# A nanobody against an ImmA/IrrE family metallo-endopeptidase

The target is an ImmA/IrrE family metallo-endopeptidase from Erysipelotrichaceae.

Target sequence: MRSRRGVIEVNTAQIREVADGVPDVCIYELLYNENIEVIEDQCLSKRKCDSAILASDGTVGIFVKPDLPEEYRQFLLWHEYGHFKLHYDENMHFNFYLSRFSWKTEREANTFAALNLLKGEDIYDQNVIALLISKGVPERIAVKTYESLI

Starting nanobody, numbered sequentially: QVQLVESGGGVVQPGRSLRLSCAASGSISSLYYMGWYRQAPGKQRELVASISSSGSSTNYADSVKGRFTISRDNSKNTMYLQMNSLKPEDTAVYYCYAWEIRLTEDEMQLLGSYWGQGTQVTVSS

The two are predicted to dock like this:
């Protein structure tokens, strides 16, 4: 009775637990060690989508548009990796695409990305929204995501 | 309904070269992403190299950069891996793979993922 036909949804406590379990290394090292391919491609979708994750039995790939600012690119990688860690169950072996995620699961992936981007930062004396923006999070997303962190 | 068949594996001495081929049987009209994985005994399968459908975007594992070159000839539905300066650490079964992808207005759709059966590469003196 535990079969799921859609993406997995989580609560805030689960997001924090998963993020705490992620090694504090750069995202590129993390993806390399987990055998997750980062693919630069102009043809992500007919709509303007800057990144996507595809997963199929035995392979995982994160597509990202070329020529993006490096900080924004790293945010996108953390966001898509968040989907892999929060919303993918390897025992279910299903594919997922950007448009199959709800706005709730998108916010969950943004929260996961923010938690990892802020690891090791002393946030007590800082404007956290500005810090997130400096780490590549678009302003609109940084504001919404900060609200979920507090 | 695409089948991938690897060829070109074998036993070679260190420092020598091999060229692996991955031929797709059936019609490949979709834009897709292809690559090579390898698996040595007792180790996890690892990405070696990958290439976009146009050939304009390539990726390599750090351990093979500068020695291996991936390419594809879409007119022959074939992908290649040129392996130069082979080392004993390159000994593995090499698998080709492909993702058949369709772009819609809202998403990338995975239409299929395909794996070859593998070809053995052994580098030993």
């Amino acid at each position: 009775m535990r079969s799921r036909r859609g993406v997995i949804e989580v609560n805030t406590a689960q997001i924090r637990e998963v993020a705490d379990g992620v090694p504090d290394v750069c995202i590129y090292e993390l993806l390399y060690n987990e055998n997750i391919e980062v693919i630069e491609d102009q043809c992500l979708s007919k709509r303007k989508c800057d990144s996507a994750i595809l997963a199929s039995d035995g392979t995982v790939g994160i597509f990202v548009k070329p020529d993006l600012p490096e900080e924004y690119r790293q945010f996108l990688l953390w966001h898509e990796y968040g989907h892999f860690k929060l919303h993918y169950d390897e025992n279910m072996h299903f594919n997922f695409y950007l448009s199959r995620f709800s706005w709730k699961t998108e916010r969950e992936a943004n929260t996961f990305a923010a938690l990892n981007l802020l690891k090791g930062e002393d946030i007590y004396d800082q404007n956290v929204i500005a810090l997130l923006i400096s780490k590549g999070v678009p302003e609109r997303i940084a504001v919404k995501t900060y609200e979920s962190l507090i | 309904q695409v089948q991938l068949v690897e060829s070109g594996g074998g036993v070679v001495q260190p420092g020598r070269s091999l060229r692996l081929s991955c031929a797709a049987s059936g019609s490949i009209s979709s834009l897709y992403y292809m690559g090579w994985y390898r698996q040595a005994p007792g180790k996890q399968r690892e990405l070696v190299a990958s290439i976009s459908s146009s050939g304009s975007s390539t990726n390599y594992a750090d351990s093979v950069k500068g020695r291996f070159t991936i390419s594809r000839d879409n007119s022959k539905n074939t992908m290649y891996l040129q392996m130069n300066s082979l080392k004993p650490e390159d000994t593995a079964v090499y698998y080709c793979y492909a993702w058949e992808i369709r772009l819609t207005e809202d998403e990338m759709q995975l239409l299929g993922s395909y794996w070859g059966q593998g070809t053995q590469v052994t580098v030993s003196s």

Every structure and outcome here comes from computed predictions rather than measurements.

## The CDR3 loop

Q: Binder Ile101 rests against target Leu54 and Phe63. Is Ile101Gly predicted to strengthen or weaken the complex?

A: To weaken it greatly. No reliable pose emerges, but removing the side chain probably leaves this hydrophobic patch uncovered.

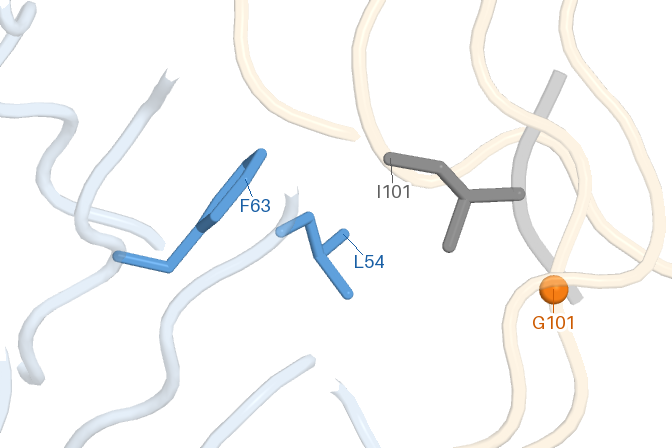
Ile101Gly beside target Leu54 and Phe63, with the old side chain gray, the new residue orange and the target blue. Each close-up shows one of several predicted models, with close polar atoms joined by dashes; the text counts only contacts that most of the models share.

Q: Binder Ser113 hydrogen-bonds to target Ser56. Is predicted binding worse or better with Ser113Gly?

A: Neither; it is about unchanged. Glycine only grazes target Ser56 and Asp57, so the hydrogen bond seems dispensable.

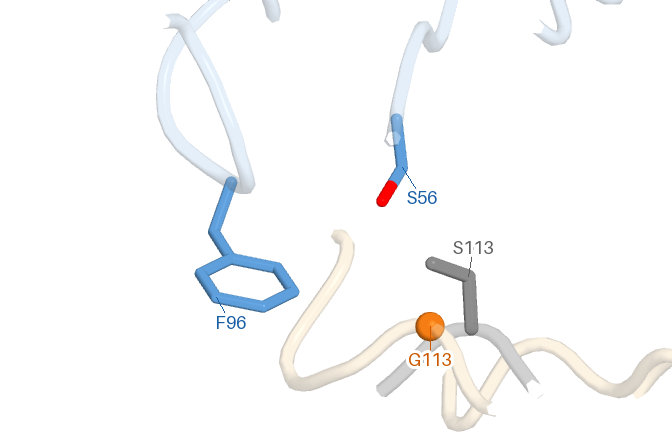
Ser113Gly with target Ser56 and Phe96.

Q: Binder Glu107 touches target Tyr97 and forms a salt bridge with target Arg100. In short, what is the expected effect of Glu107Asn?

A: Essentially none. Asparagine instead contacts target Ser99 and hydrogen-bonds to its backbone, perhaps an even trade.

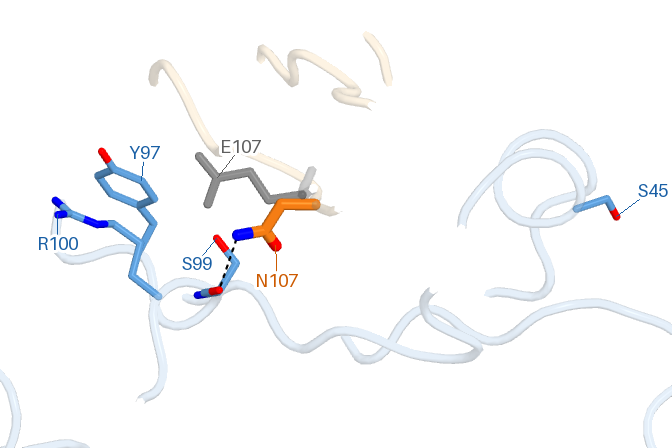
Glu107Asn near target Tyr97, Ser99 and Arg100.

Q: Binder Met108 nestles among target Leu44, Leu54 and Phe63. Is Met108Leu a predicted improvement or regression over the baseline, our best design so far?

A: Neither; it performs on par. Leucine keeps those partners and adds target Arg47 and Ala52, suggesting that either hydrophobic side chain fits.

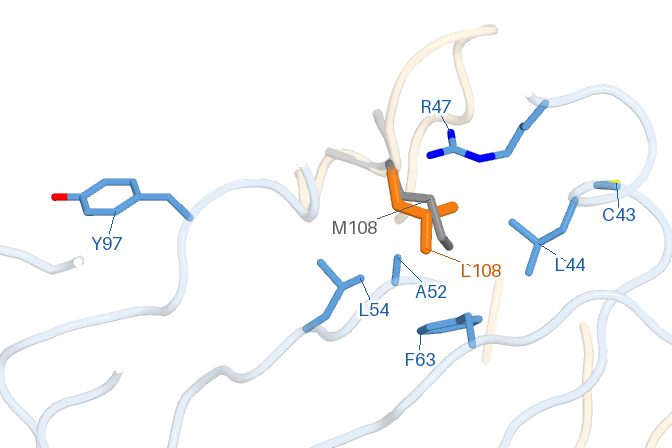
Met108Leu among target Leu44, Arg47, Ala52, Leu54 and Phe63.

Q: Binder Asp106 brushes target Arg47 and Ser99. Does Asp106Lys strengthen or weaken the modelled complex?

A: It does neither. Lysine finds no lasting partner, so the position may be too peripheral for charge reversal to matter.

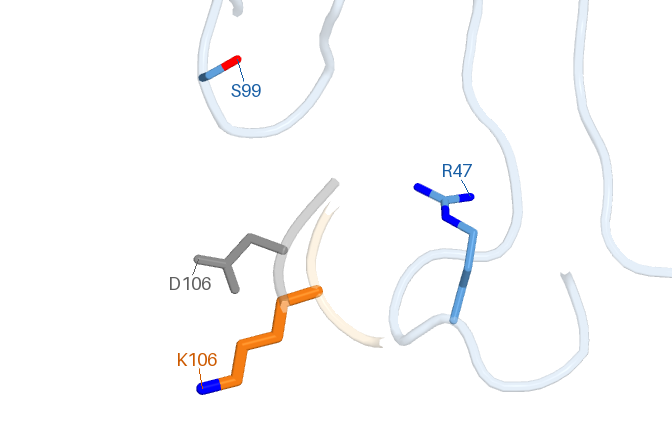
Asp106Lys near target Arg47 and Ser99.

## CDR1 and the middle of CDR3

Q: Binder Tyr32, in CDR1, has no stable target contact, while binder Gln109 leans on target Tyr97. Is predicted binding worse or better with Tyr32Leu plus Gln109Val?

A: Better, and this variant becomes the baseline. Leu32 also lacks a stable contact, Val109 meets target Leu98, and binder Trp99 and Leu110 gain target Ala55 and Leu54, respectively. Added nonpolar packing may help, but neither mutation can be credited alone.

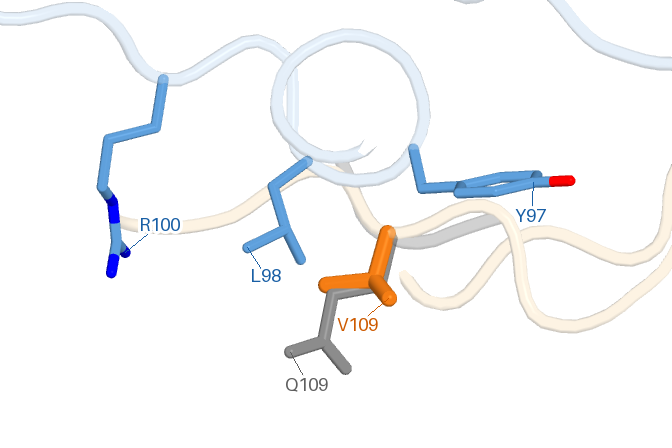
Gln109Val with target Tyr97, Leu98 and Arg100.

Q: Binder Val109 now touches target Leu98. Briefly, what should we expect from Val109Asn?

A: It is expected to diminish binding. Asparagine holds no steady contact, and its different shape may support the loop less well.

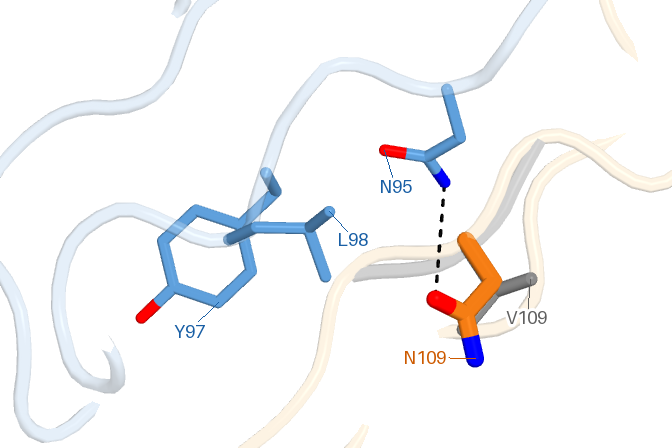
Val109Asn near target Asn95, Tyr97 and Leu98.

Q: Binder Leu103 lies against target Cys43, Leu44 and Arg47. Is Leu103Val a predicted improvement or regression?

A: An improvement, and it joins the baseline. Valine keeps those neighbours and adds target Lys46, while binder Leu32 now reaches target Asp41, Cys43 and Phe63. The shorter side chain may let both loops settle closer.

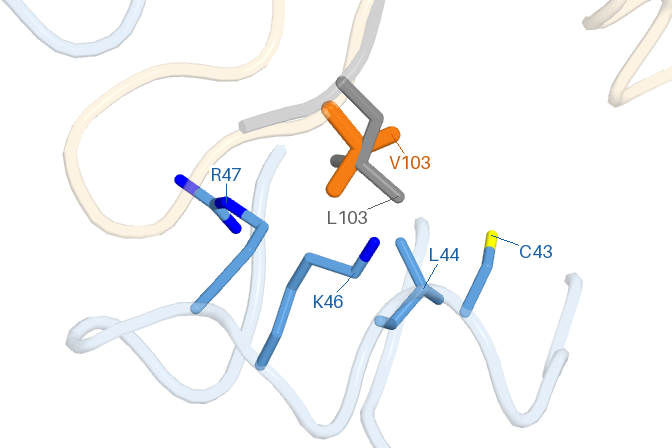
Leu103Val against target Cys43, Leu44, Lys46 and Arg47.

Q: Binder Met108 now contacts target Leu44, Arg47, Leu54 and Phe63. Does Met108Pro strengthen or weaken the modelled complex?

A: It weakens it sharply. Proline touches only target Leu44 and Ala52, the pose shifts, and binder Leu32 loses its contacts. The short, rigid ring probably cannot fill the space as methionine or leucine can.

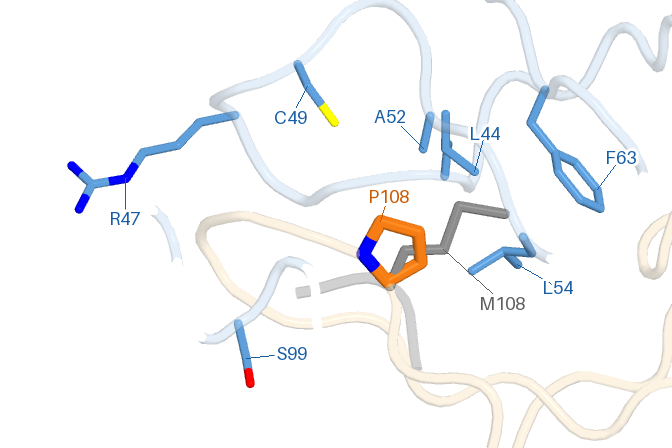
Met108Pro among target Leu44, Ala52, Leu54 and Phe63.

Q: Binder Val103 sits against target Cys43, Leu44, Lys46 and Arg47. Is predicted binding worse or better with Val103Asn?

A: Far worse. Asparagine hydrogen-bonds to target Arg47 and the backbone of target Cys43, but packs against Arg47 alone, and binder Leu32 disengages. The new bonds apparently cannot repay the lost nonpolar packing and the cost of stripping water from an amide.

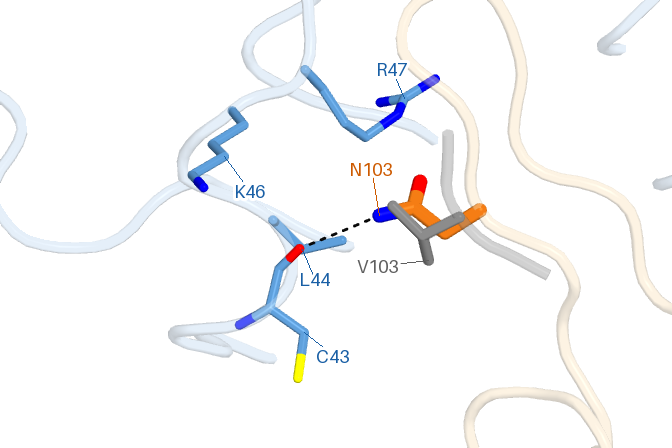
Val103Asn beside target Cys43, Leu44, Lys46 and Arg47.

Q: Return to binder Val109, against target Leu98. What is the expected effect of Val109Thr?

A: Negligible. Threonine merely skims target Tyr97, so the Leu98 contact looks optional. Unlike asparagine, threonine shares valine's branching at the beta carbon, which may be what counts.

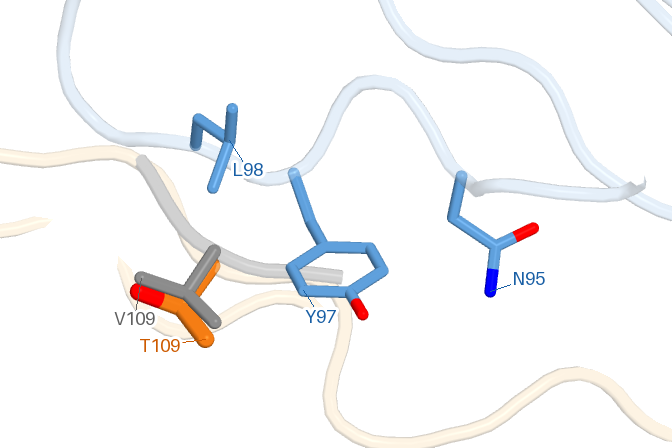
Val109Thr near target Asn95, Tyr97 and Leu98.

## The base of CDR3

Q: The binder's own Tyr97 hydrogen-bonds to target Asp57 and the backbone of target Ser56, and lies against target Asp57 and Thr59. Binder Met108 contacts target Leu44, Arg47, Leu54 and Phe63. Is Tyr97Glu with Met108Leu a predicted improvement or regression?

A: A regression. Glu97 touches and hydrogen-bonds to target Thr59 alone, Leu108 trades target Leu44 for Ala52, and binder Leu32 loses its contacts. Met108Leu was neutral on an earlier baseline, so suspicion falls on the glutamate, which removes a ring and brings negative charge near target Asp57.

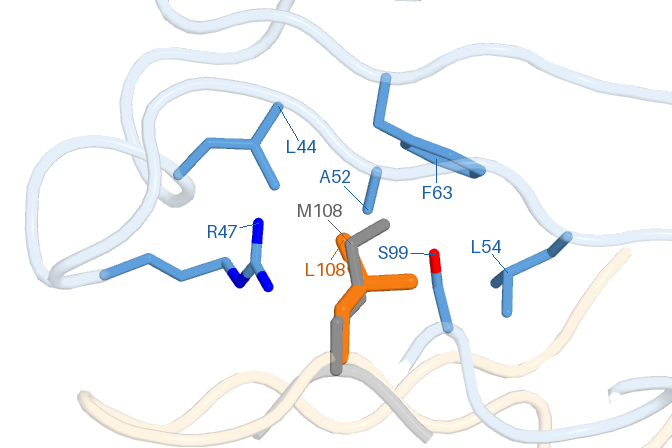
Met108Leu with target Leu44, Arg47, Ala52, Leu54 and Phe63.

Q: With binder Tyr97 still at target Ser56, Asp57 and Thr59, and binder Val109 at target Leu98, does Tyr97Arg plus Val109Leu strengthen or weaken the modelled complex?

A: It weakens it. Arginine hydrogen-bonds to the target's Ser56 backbone and Thr59 but forms no salt bridge with Asp57. Leu109 only grazes target Tyr97 and Ser99, and binder Leu32 disengages. Losing either the ring or the beta branch could be responsible.

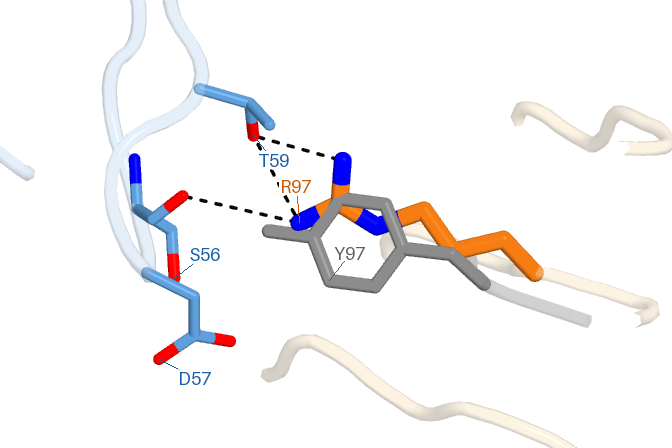
Tyr97Arg beside target Ser56, Asp57 and Thr59.

## CDR1 and the tip of CDR3

Q: Binder Leu32 touches target Asp41, Cys43 and Phe63, while binder Glu105 rests on target Lys48, their backbones hydrogen-bonded. What is the expected effect of Leu32Phe with Glu105Gly?

A: It is expected to diminish binding. Phenylalanine finds no steady partner, glycine scarcely reaches target Arg47 and Lys48, and binder Tyr33 leaves target Glu37 for Asp41. Ring bulk, a looser loop or both could explain it.

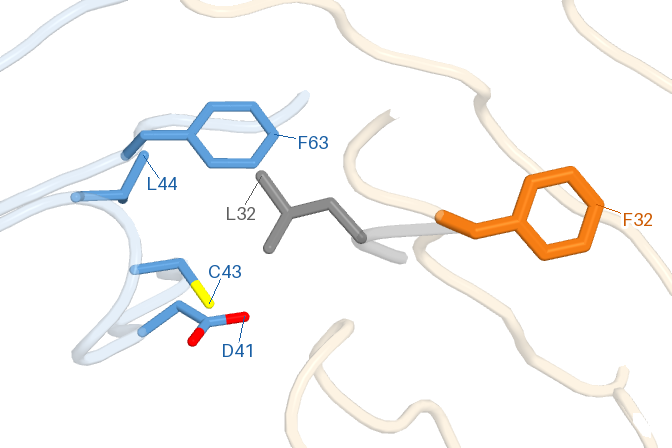
Leu32Phe near target Asp41, Cys43, Leu44 and Phe63.

Q: Starting from those same contacts, is predicted binding worse or better with Leu32Tyr plus Glu105Asp?

A: Worse. Tyrosine keeps leucine's partners, and aspartate keeps the backbone bond to target Lys48 but loses the packing. Farther away, binder Tyr97 loses its hydrogen bonds to target Ser56 and Asp57. These losses may matter, though we cannot separate the mutations.

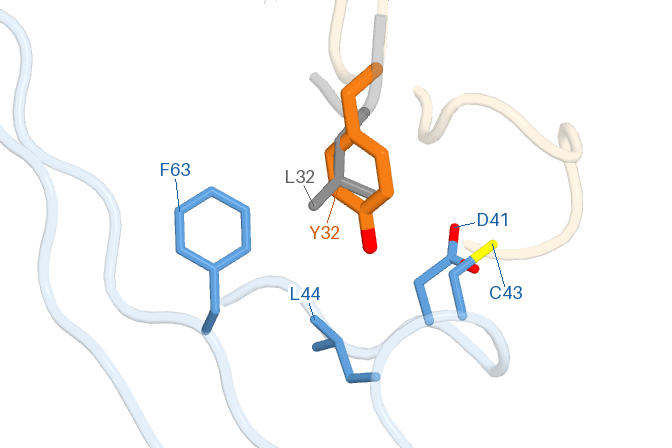
Leu32Tyr near target Asp41, Cys43, Leu44 and Phe63.

## CDR2 and the flanks of CDR3

Q: Binder Ser52, in CDR2, hydrogen-bonds to the backbone of target Glu40 and to target Asp41, which it also lies against. Is Ser52Asn a predicted improvement or regression?

A: An improvement, and it enters the baseline. Asparagine keeps the backbone bond and the packing but drops the bond to Asp41, so local contacts do not explain the gain. It may arise elsewhere: although binder Leu32 loses some packing, binder Asn59 now hydrogen-bonds to target Glu37, and binder Met108 and Leu110 gain target Ala52 and Tyr97, respectively.

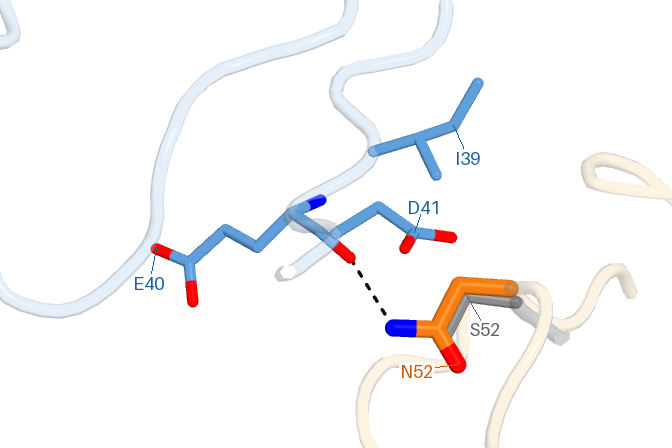
Ser52Asn beside target Ile39, Glu40 and Asp41.

Q: Binder Asn52 now engages target Glu40 and Asp41, and binder Ile101 covers target Leu54 and Phe63. Does Asn52Thr plus Ile101Val strengthen or weaken the modelled complex?

A: It weakens it. Threonine hydrogen-bonds to target Asp41 instead of the Glu40 backbone, and valine keeps target Leu54 but loses Phe63. Either loss could account for the decline.

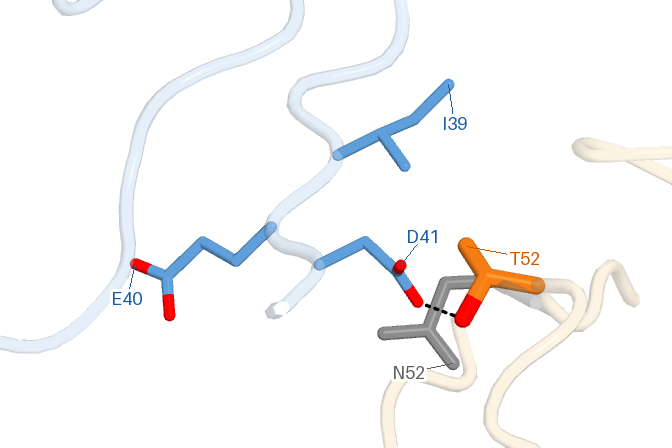
Asn52Thr beside target Ile39, Glu40 and Asp41.

Q: Binder Leu110 leans on target Tyr97. Is predicted binding worse or better with Leu110Phe?

A: Worse. Phenylalanine keeps that contact and adds target Leu54 and Ser56, while binder Met108 loses target Ala52. The ring may crowd neighbouring packing, but the contacts offer no clear explanation.

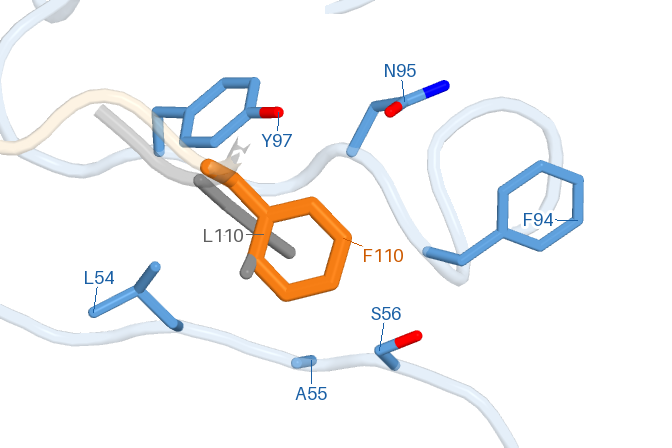
Leu110Phe with target Leu54, Ser56 and Tyr97.

## The whole interface

The best design carries Tyr32Leu, Ser52Asn, Leu103Val and Gln109Val. It is predicted to bind far better than the starting nanobody, with a confidently modelled interface.

Final sequence: QVQLVESGGGVVQPGRSLRLSCAASGSISSLLYMGWYRQAPGKQRELVASINSSGSSTNYADSVKGRFTISRDNSKNTMYLQMNSLKPEDTAVYYCYAWEIRVTEDEMVLLGSYWGQGTQVTVSS

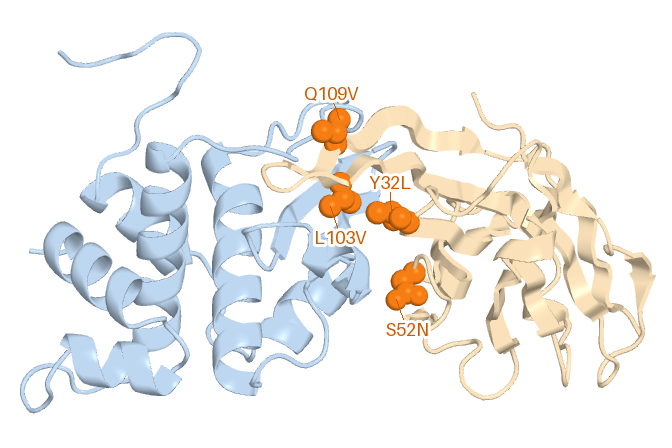
The final complex, with the target pale blue, the binder pale orange and the mutated side chains as orange spheres.

The predictions favor aliphatic side chains over the target's Cys43, Leu44, Leu54 and Phe63: isoleucine at binder position 101, compact valine at 103, and methionine at 108, where leucine also served early on. Binder position 109 appears to prefer a beta-branched residue, valine or threonine. Leucine is retained at binder position 32, although it is never tested alone.

Around this core, the predictions favor asparagine at binder position 52, facing the target's Glu40 backbone, and probably tyrosine at 97, facing target Ser56 and Asp57. Binder Trp99 and the hydrogen bonds from binder Tyr33, Ser50 and Asn59 to target Glu37 also support the modelled interface, but remain untested. Binder positions 106, 107 and 113 tolerate the substitutions tried.

Above all, the predictions argue against glycine at binder position 101, asparagine at 103 and proline at 108, and less strongly against asparagine at 109 and phenylalanine at 110. They favor a snug nonpolar core over extra bulk or hydrogen bonds gained at its expense.